# Shaping a minibinder against a DUF2505 protein

A threonine sits near the start of a short helix in the DUF2505 domain-containing protein from Actinobaculum suis. With lysines and hydrophobic residues for neighbors, it offers a binder both a hydroxyl for hydrogen bonding and a methyl group for packing.

The target sequence: MQISHTYTVEAEPAAVLDALLSTELNTARMEKFSISDYEFNTDGAQATLDITVAADRLPKTVGKLLRSGAQATLTMRREDDVVHLEVSTKVPVKVELTLRVAPQVDGTTSAVQATGEVSVNMPLIGSKIEDAVSQRAARALESDAALIAKVAASK

The starting 86-residue minibinder: SIREKLVSAYYELKDGKDLSKEEKIKAAINFLYYSLMLEKEGEFDDSVDKLLDEFIPELKKFSKENGISFAFFQYTALLMYIAMLN

The predicted pose of the binder on its target:
């Protein structure tokens, strides 16, 4: 399923791009989702965020079925005014996004254009799950805008 | 009620002799969905927990008998949970 979503960040493009790969933003994301078991690594041009959620931290419905818990890896790579973002899991779900950051007319705020796709390689329900995951991805991107602005302002 | 739908979905999977394979897959998915809804609403009590414990072996049996990977249901439950987050 394709994603196309645009949102505004109250920061200049360079500050938005720096924030996206920053320890500050990625730590704030984990705090927002109450995730304490993660490892973040960056060299400034590439970043990885490795997340683990233990089974006893999941709802009983999920944790009793999935005793190994849930793991995800977020990778980011910056290329000029673009950040390539991939979420991969042991579940047959992949999210691939390109975030293009451009100045708005006022020159002090940015438009972020997120385009890409969600693929769920599961028979029978794949398209329905793709739709739900795509809507969650869009909401996650919008909630990210305020965090990015905070991180950008603190620099 | 959501609890009544949960119990109905359980018996459709376990005892639904006139249901097709696809209808039983839907019943299993519905059970997982209603169980998650009860957890989200704070209505996952001991009786729901016990029914979930009885459901899991029935789901494993159904999966094995019909050549369906149990991982399909594990991933479906996780993805439905993720879809319910704000």
């Amino acid at each position: 399923m394709q994603i196309s979503h645009t949102y505004t960040v109250e920061a200049e493009p360079a500050a938005v791009l720096d924030a996206l790969l920053s320890t500050e933003l990625n730590t704030a994301r984990m705090e927002k989702f109450s995730i304490s078991d993660y490892e973040f690594n960056t060299d400034g041009a590439q970043a990885t965020l490795d997340i683990t959620v233990a089974a006893d931290r999941l709802p009983k419905t999920v944790g009793k079925l999935l005793r190994s818990g849930a793991q995800a890896t977020l990778t980011m790579r910056r290329e000029d005014d673009v950040v390539h973002l991939e979420v991969s899991t042991k579940v047959p779900v992949k999210v691939e996004l390109t975030l293009r950051v451009a100045p708005q007319v006022d020159g002090t705020t940015s438009a972020v254009q997120a385009t890409g796709e969600v693929s769920v390689n599961m028979p029978l329900i794949g398209s329905k799950i793709e739709d739900a995951v795509s809507q969650r991805a869009a909401r996650a991107l919008e909630s990210d805008a305020a965090l990015i602005a905070k991180v950008a302002a603190s620099k | 009620s959501i609890r009544e739908k949960l119990v109905s979905a359980y018996y459709e999977l376990k005892d639904g002799k006139d249901l097709s394979k696809e209808e039983k897959i839907k019943a299993a998915i519905n059970f997982l969905y209603y169980s998650l809804m009860l957890e989200k609403e704070g209505e996952f009590d001991d009786s729901v927990d016990k029914l979930l414990d009885e459901f899991i072996p029935e789901l494993k049996k159904f999966s094995k008998e019909n050549g369906i990977s149990f991982a399909f249901f594990q991933y479906t439950a996780l993805l439905m949970y993720i879809a319910m987050l704000n």

The structures and binding effects described here came from computation, so they are plausible estimates rather than measurements.

That threonine, target T61, initially formed hydrogen bonds with S35 and E39 on binder helix 2. On helix 3, D49 and D53 supplied salt bridges to the target's K60/K64 pair. Helix 4 lay across a hydrophobic target surface including V62, V91, V93 and I129. A script made each candidate by editing the best design so far, called the baseline.

## A77M/Y81M

With A77M/Y81M, both on helix 4, the candidate underperformed in silico. M77 reached target T61, V62 and L65, where alanine had made little contact. M81 kept the tyrosine's contacts with target P59 and V62 and added L58. Binder L36 lost target T61, so the added bulk may have disturbed existing packing.

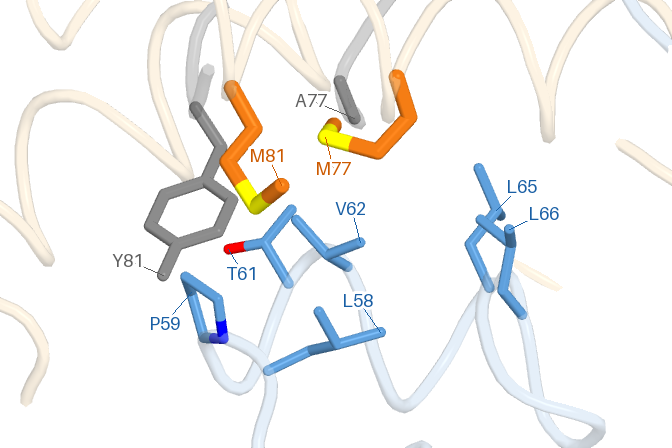
A77M and Y81M near target P59, T61, V62 and L65, with old side chains gray, new ones orange and target residues blue. Here and below, any dashes link polar atoms that lie close in one sampled model; the text follows the consensus of the predictions, so the two can differ.

## F72S/A77R

F72S/A77R was expected to give a much weaker binder. Serine gave up the phenylalanine's packing against target M122 and I125. R77 hydrogen-bonded to target T61, but binder S35 lost its own bond there. Removing a hydrophobic ring and crowding a charge into the interface could both have been costly.

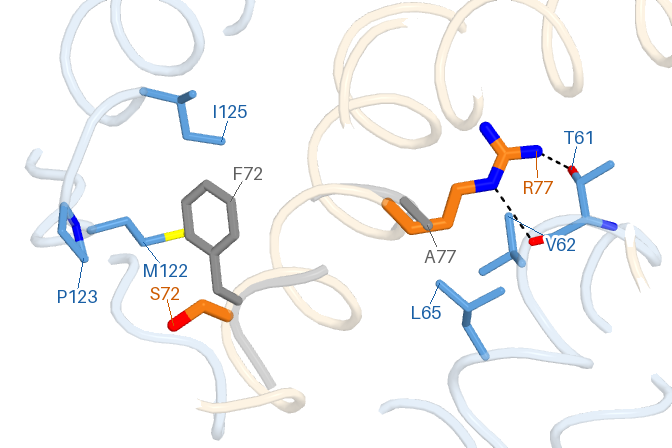
A77R and F72S with target T61, V62, L65, M122 and I125.

## K26M/I82V

The pair K26M/I82V was computed to be favorable and became the baseline. Neither lysine nor methionine at position 26, on helix 2, touched the target consistently, and shortening I82 on helix 4 removed only a glancing contact with target R136. These contacts do not explain the gain.

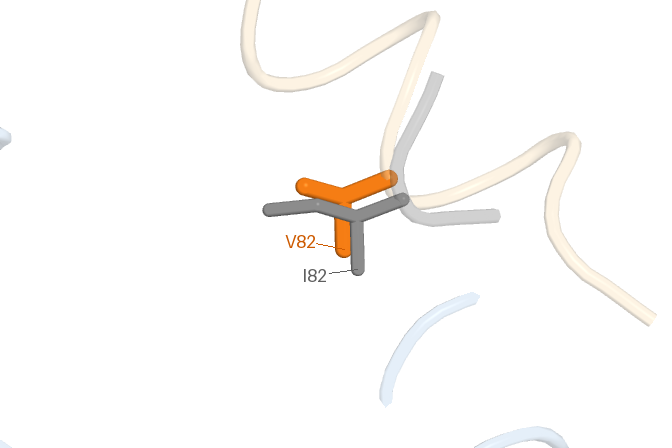
I82V, with no target residue near enough to draw.

## E39Q/Y75M

E39Q/Y75M was inferior by the score. Q39 kept a hydrogen bond to the backbone of target K60 but lost those to T61. On helix 4, Y75 had covered target V91, P92 and M122, whereas methionine reached only V91. Losing the broad ring may have mattered, though the edits were not separated.

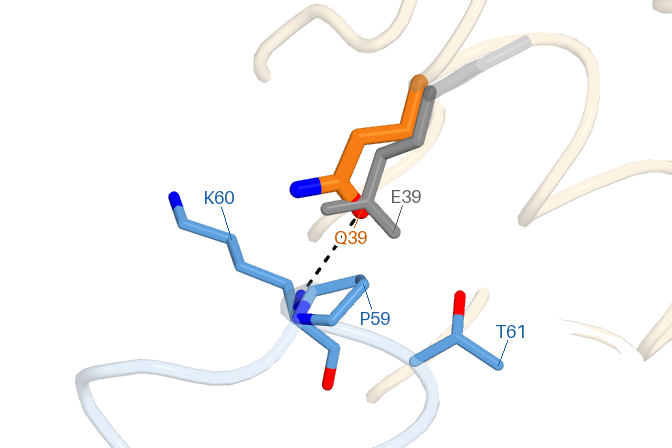
E39Q beside target P59, K60 and T61.

## L59I

L59I, on helix 3, left the prediction essentially unchanged and was not kept. Leucine had only grazed target L65, and isoleucine made no lasting contact, so there was probably little to lose.

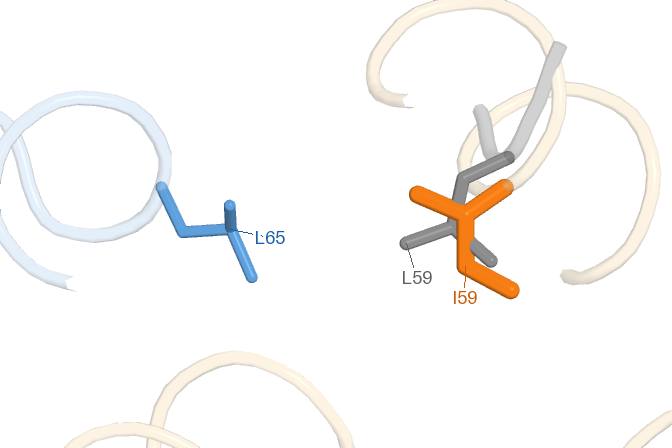
L59I beside target L65.

## E39R/L78R

Together, E39R/L78R were expected to hurt badly. E39 had hydrogen-bonded to target K60 and T61, while L78 on helix 4 had nestled against target V62, L66 and A70. The candidate could not be placed reliably, leaving its contacts unknown. Positive charge beside a lysine, or within a hydrophobic patch, is a plausible cause.

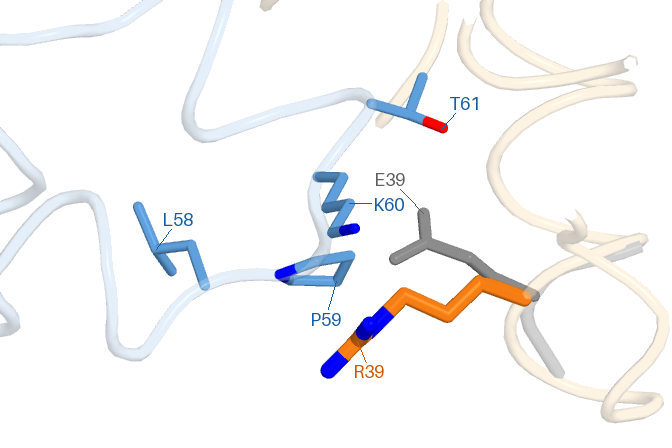
E39R laid onto the earlier design's pose, near target L58, P59, K60 and T61.

## Y75N/T76I

The helix 4 candidate Y75N/T76I underperformed by a wide margin in silico. N75 retained only target V91, and position 76 switched from target I125 to I129. The binder shifted: helix 2 gained contacts, but L78 lost target V62 and L79 lost target V91 and I129. This again suggested, without isolating it, that the Y75 ring helped seat the helix.

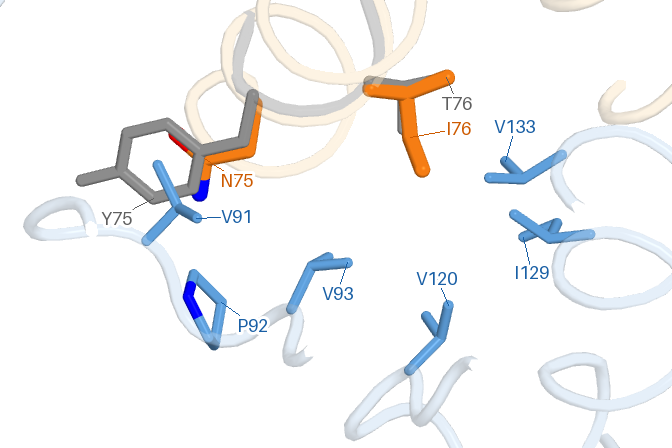
Y75N and T76I near target V91, P92, V93 and I129, with the old binder laid onto the new pose.

## L32I/Y81H

L32I/Y81H was computed to be roughly neutral, and the baseline stayed. On helix 2, isoleucine met target L65 as leucine had. Histidine preserved ring packing against target P59 and V62 but no longer reached L58. Binder E39 also lost its hydrogen bonds to target T61, with no evident net cost.

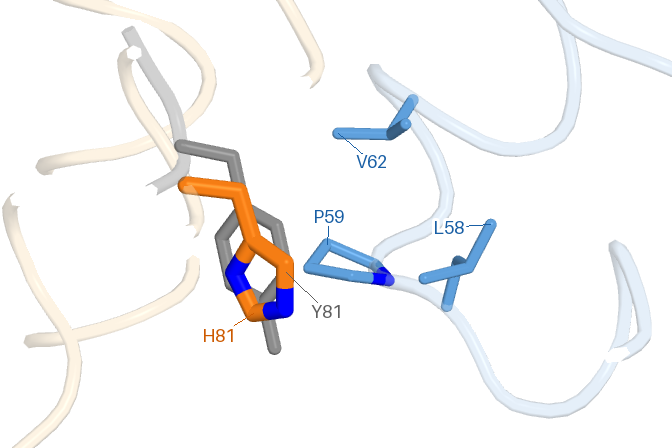
Y81H beside target L58, P59 and V62.

## F72Y

F72Y was expected to make a stronger binder and was carried forward. The ring still rested against target M122 and P123, now also reached I125, and gained a hydrogen bond to the P123 backbone. Loops often leave backbone groups available, so tyrosine's hydroxyl probably added a polar anchor without sacrificing aromatic packing.

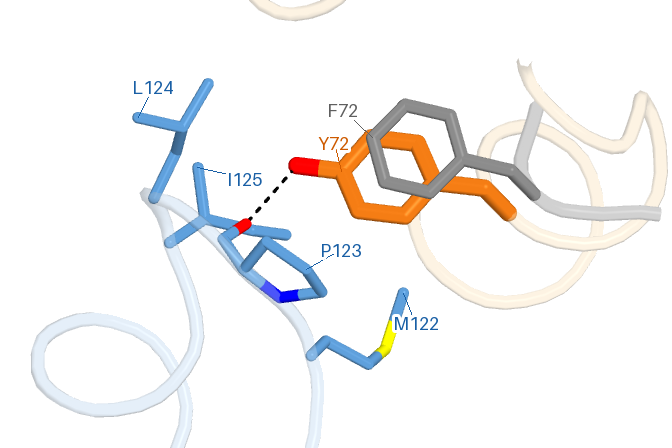
F72Y beside target M122, P123, L124 and I125.

## F44Y

In the loop between helices 2 and 3, F44Y made little difference by the score and was set aside. Either ring leaned on target K60, and the hydroxyl found no new target partner. Binder D49 lost its salt bridge to that lysine without a clear penalty.

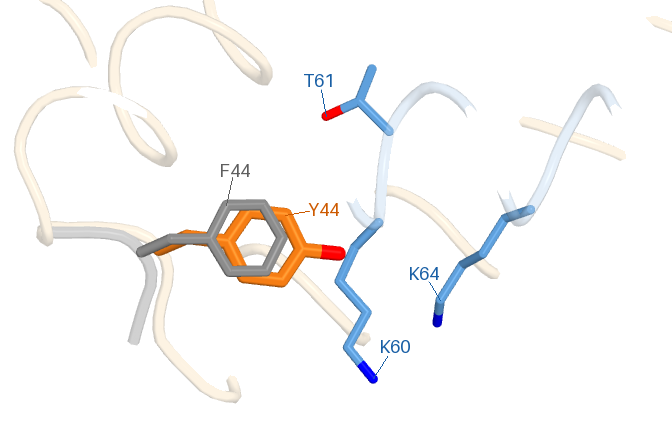
F44Y near target K60, T61 and K64.

## F44Y/Y81H

Combined, F44Y/Y81H came out about level with the baseline in silico and were not adopted. Y44 stayed against target K60, binder D49 again lost that salt bridge, and H81 held target P59 and V62 without L58. Since F44Y alone was neutral, histidine appeared to be an even trade.

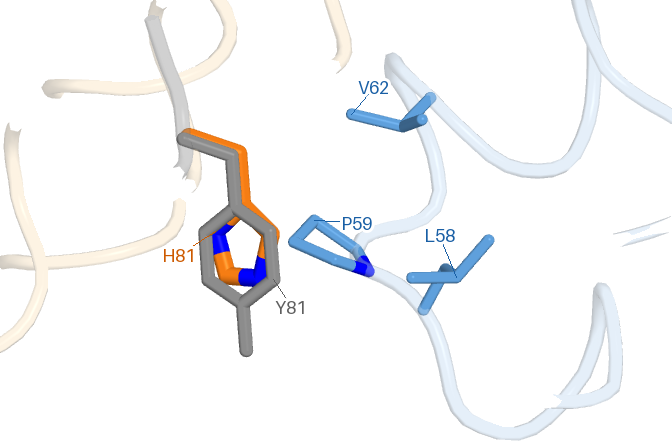
Y81H with target L58, P59 and V62.

## S63T

S63T was expected neither to help nor to hurt, so serine stayed. This helix 3 position had no persistent target contact with either side chain, which probably left the extra methyl group little to do.

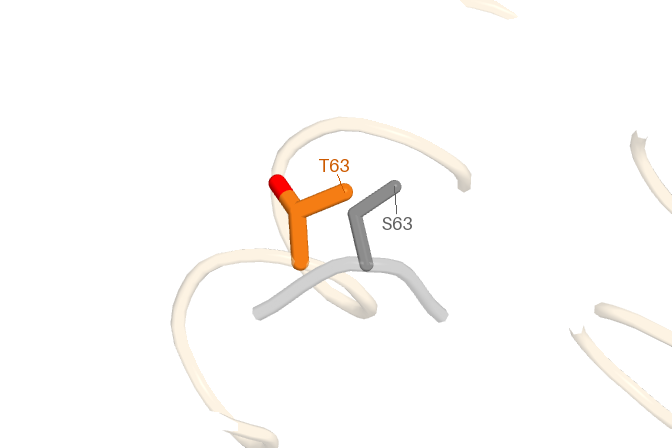
S63T, with no target residue within drawing range.

## Q74M/L85M

Q74M/L85M was computed to be unfavorable. On helix 4, M74 still touched target L65 and L66 but could not reproduce glutamine's hydrogen bond to the L65 backbone. In the binder's tail, M85 lost the leucine's packing against target F33 and its backbone bond to R136, although binder N86 picked up that arginine. Either edit could account for the decline.

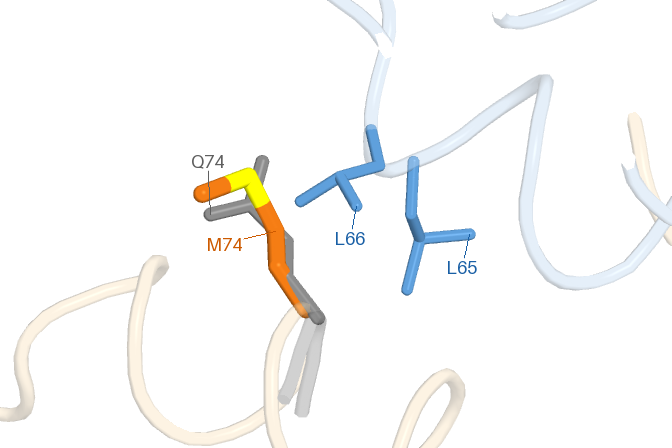
Q74M beside target L65 and L66.

## L36M/V82T

The L36M/V82T candidate was expected to be a weaker binder. On helix 2, M36 kept target T61 but lost P59, while binder E39 lost its bonds to target T61 and binder I29 left target I125. T82, like valine, only brushed target R136. Poorer seating of helix 2 is one possible reason, and threonine's polarity another.

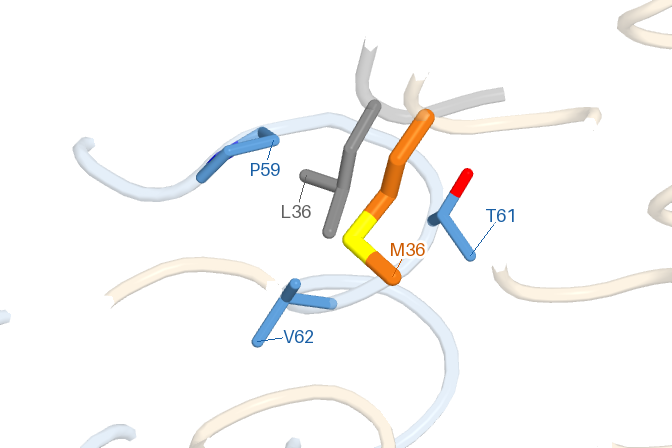
L36M near target P59, T61 and V62.

## T76A/Y81H

T76A/Y81H outperformed the baseline in silico and replaced it. T76 had packed against target I125, whereas alanine only skimmed M122 and I125. H81 again kept target P59 and V62. Because earlier Y81H candidates were neutral, T76A is the likelier contributor, though it was never tried alone. The reduced contacts do not explain the gain, but alanine's preference for helices might.

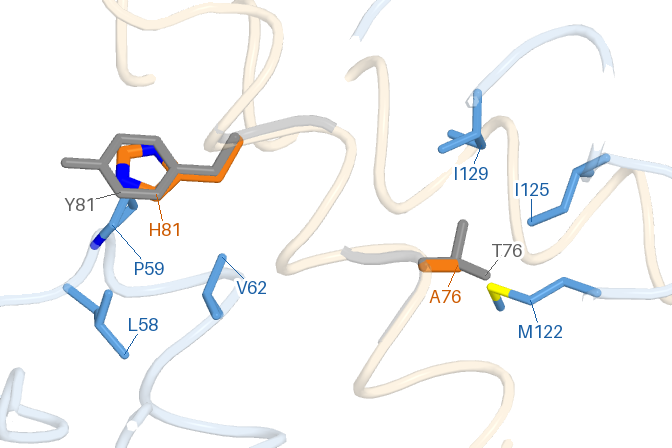
Y81H and T76A with target P59, V62, M122 and I125.

## L36R

By the score, L36R was about equal to the new baseline, and it was not retained. Arginine preserved leucine's contacts with target P59 and T61, presumably packing with its hydrocarbon stem while its charged tip stayed in water.

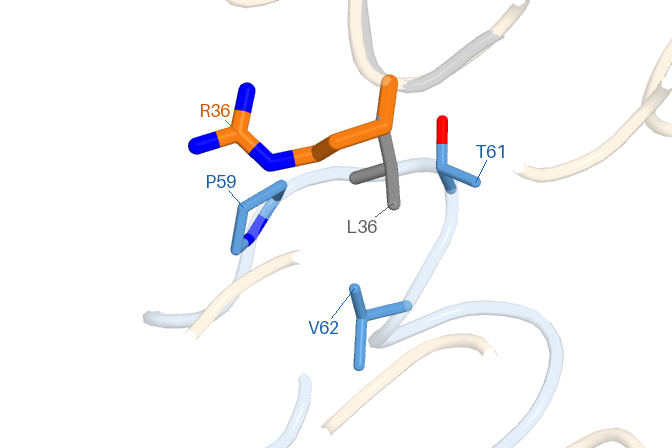
L36R beside target P59, T61 and V62.

## E39D

E39D produced no clear computed change, and glutamate remained. The shorter aspartate lost the hydrogen bonds to target K60 and T61 and scarcely reached P59 or K60. However convincing those bonds looked, they apparently added little, perhaps because water could satisfy the same groups.

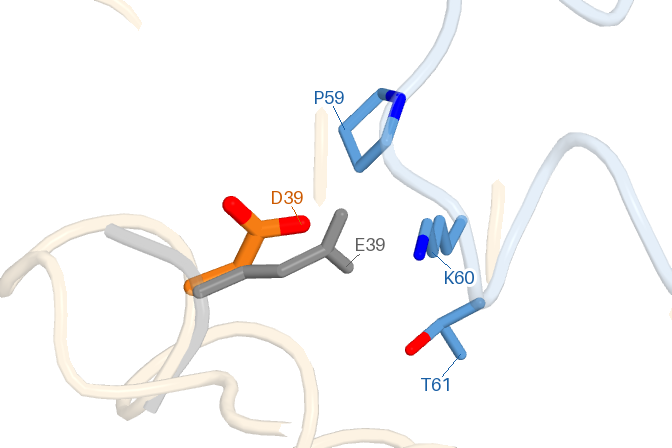
E39D near target P59, K60 and T61.

## L79Q

L79Q, on helix 4, was computed to be strongly unfavorable. Glutamine touched the same target residues as leucine: V91, V93 and I129. The likely difference was chemical, since an amide buried among hydrocarbon side chains gives up water without gaining hydrogen-bond partners.

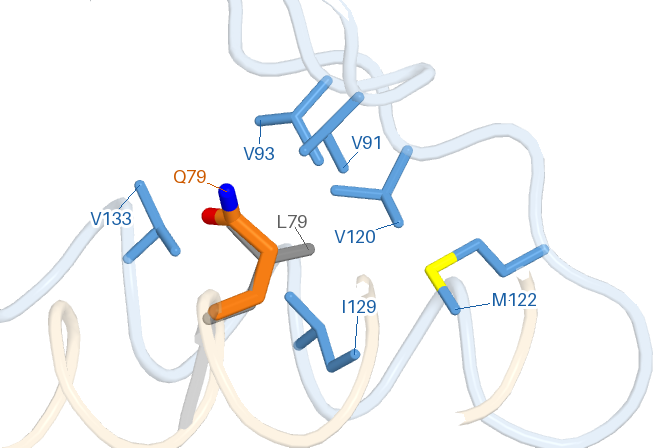
L79Q among target V91, V93, V120 and I129.

## The final design

The best design was the T76A/Y81H candidate, carrying K26M/F72Y/T76A/Y81H/I82V relative to the start. It was expected to be a much stronger binder than the original.

Its sequence: SIREKLVSAYYELKDGKDLSKEEKIMAAINFLYYSLMLEKEGEFDDSVDKLLDEFIPELKKFSKENGISFAYFQYAALLMHVAMLN

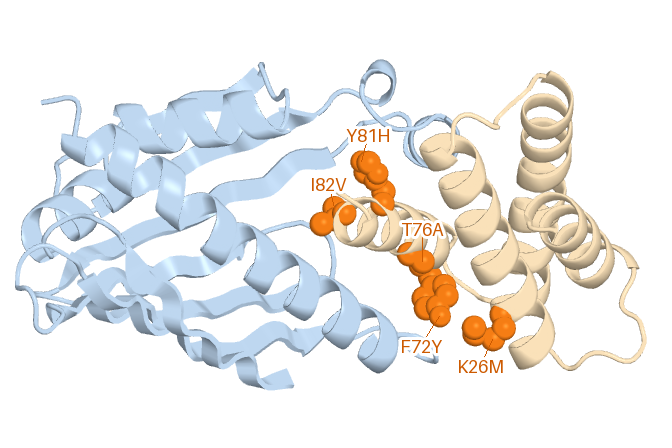
The final complex, with the target pale blue, the binder pale orange and side chains that differ from the start as orange spheres.

## What this target wants

The predictions favored a hydrophobic center on binder helix 4, with L79 against target V91, V93 and I129, and L78 against target V62 and A70. Rings suited its borders: Y72 for packing and a backbone hydrogen bond at target P123, Y75 over target V91, P92 and M122, and histidine or tyrosine at 81 against target P59 and V62. The best design also had small alanines at 76 and 77, Q74 bonded to the backbone of target L65, and a tail whose backbone engaged target R136. Of these preferences, only those at 72 and 79 rested on single edits.

Around that center, binder I25, M26 and I29 covered target L124 and I125 in the final model, S35 bonded to target T61, and acidic D49 and D53 faced the target's lysines. Binder positions 36, 39, 44, 59 and 63 each tolerated a substitution.

The predictions argued most directly against a polar residue at binder position 79. Paired edits also cautioned against arginine at 77 or 78, removing the rings at 72 or 75, and trading backbone hydrogen bonds for plain packing. Overall, they favored matching each patch's chemistry over simply adding contacts.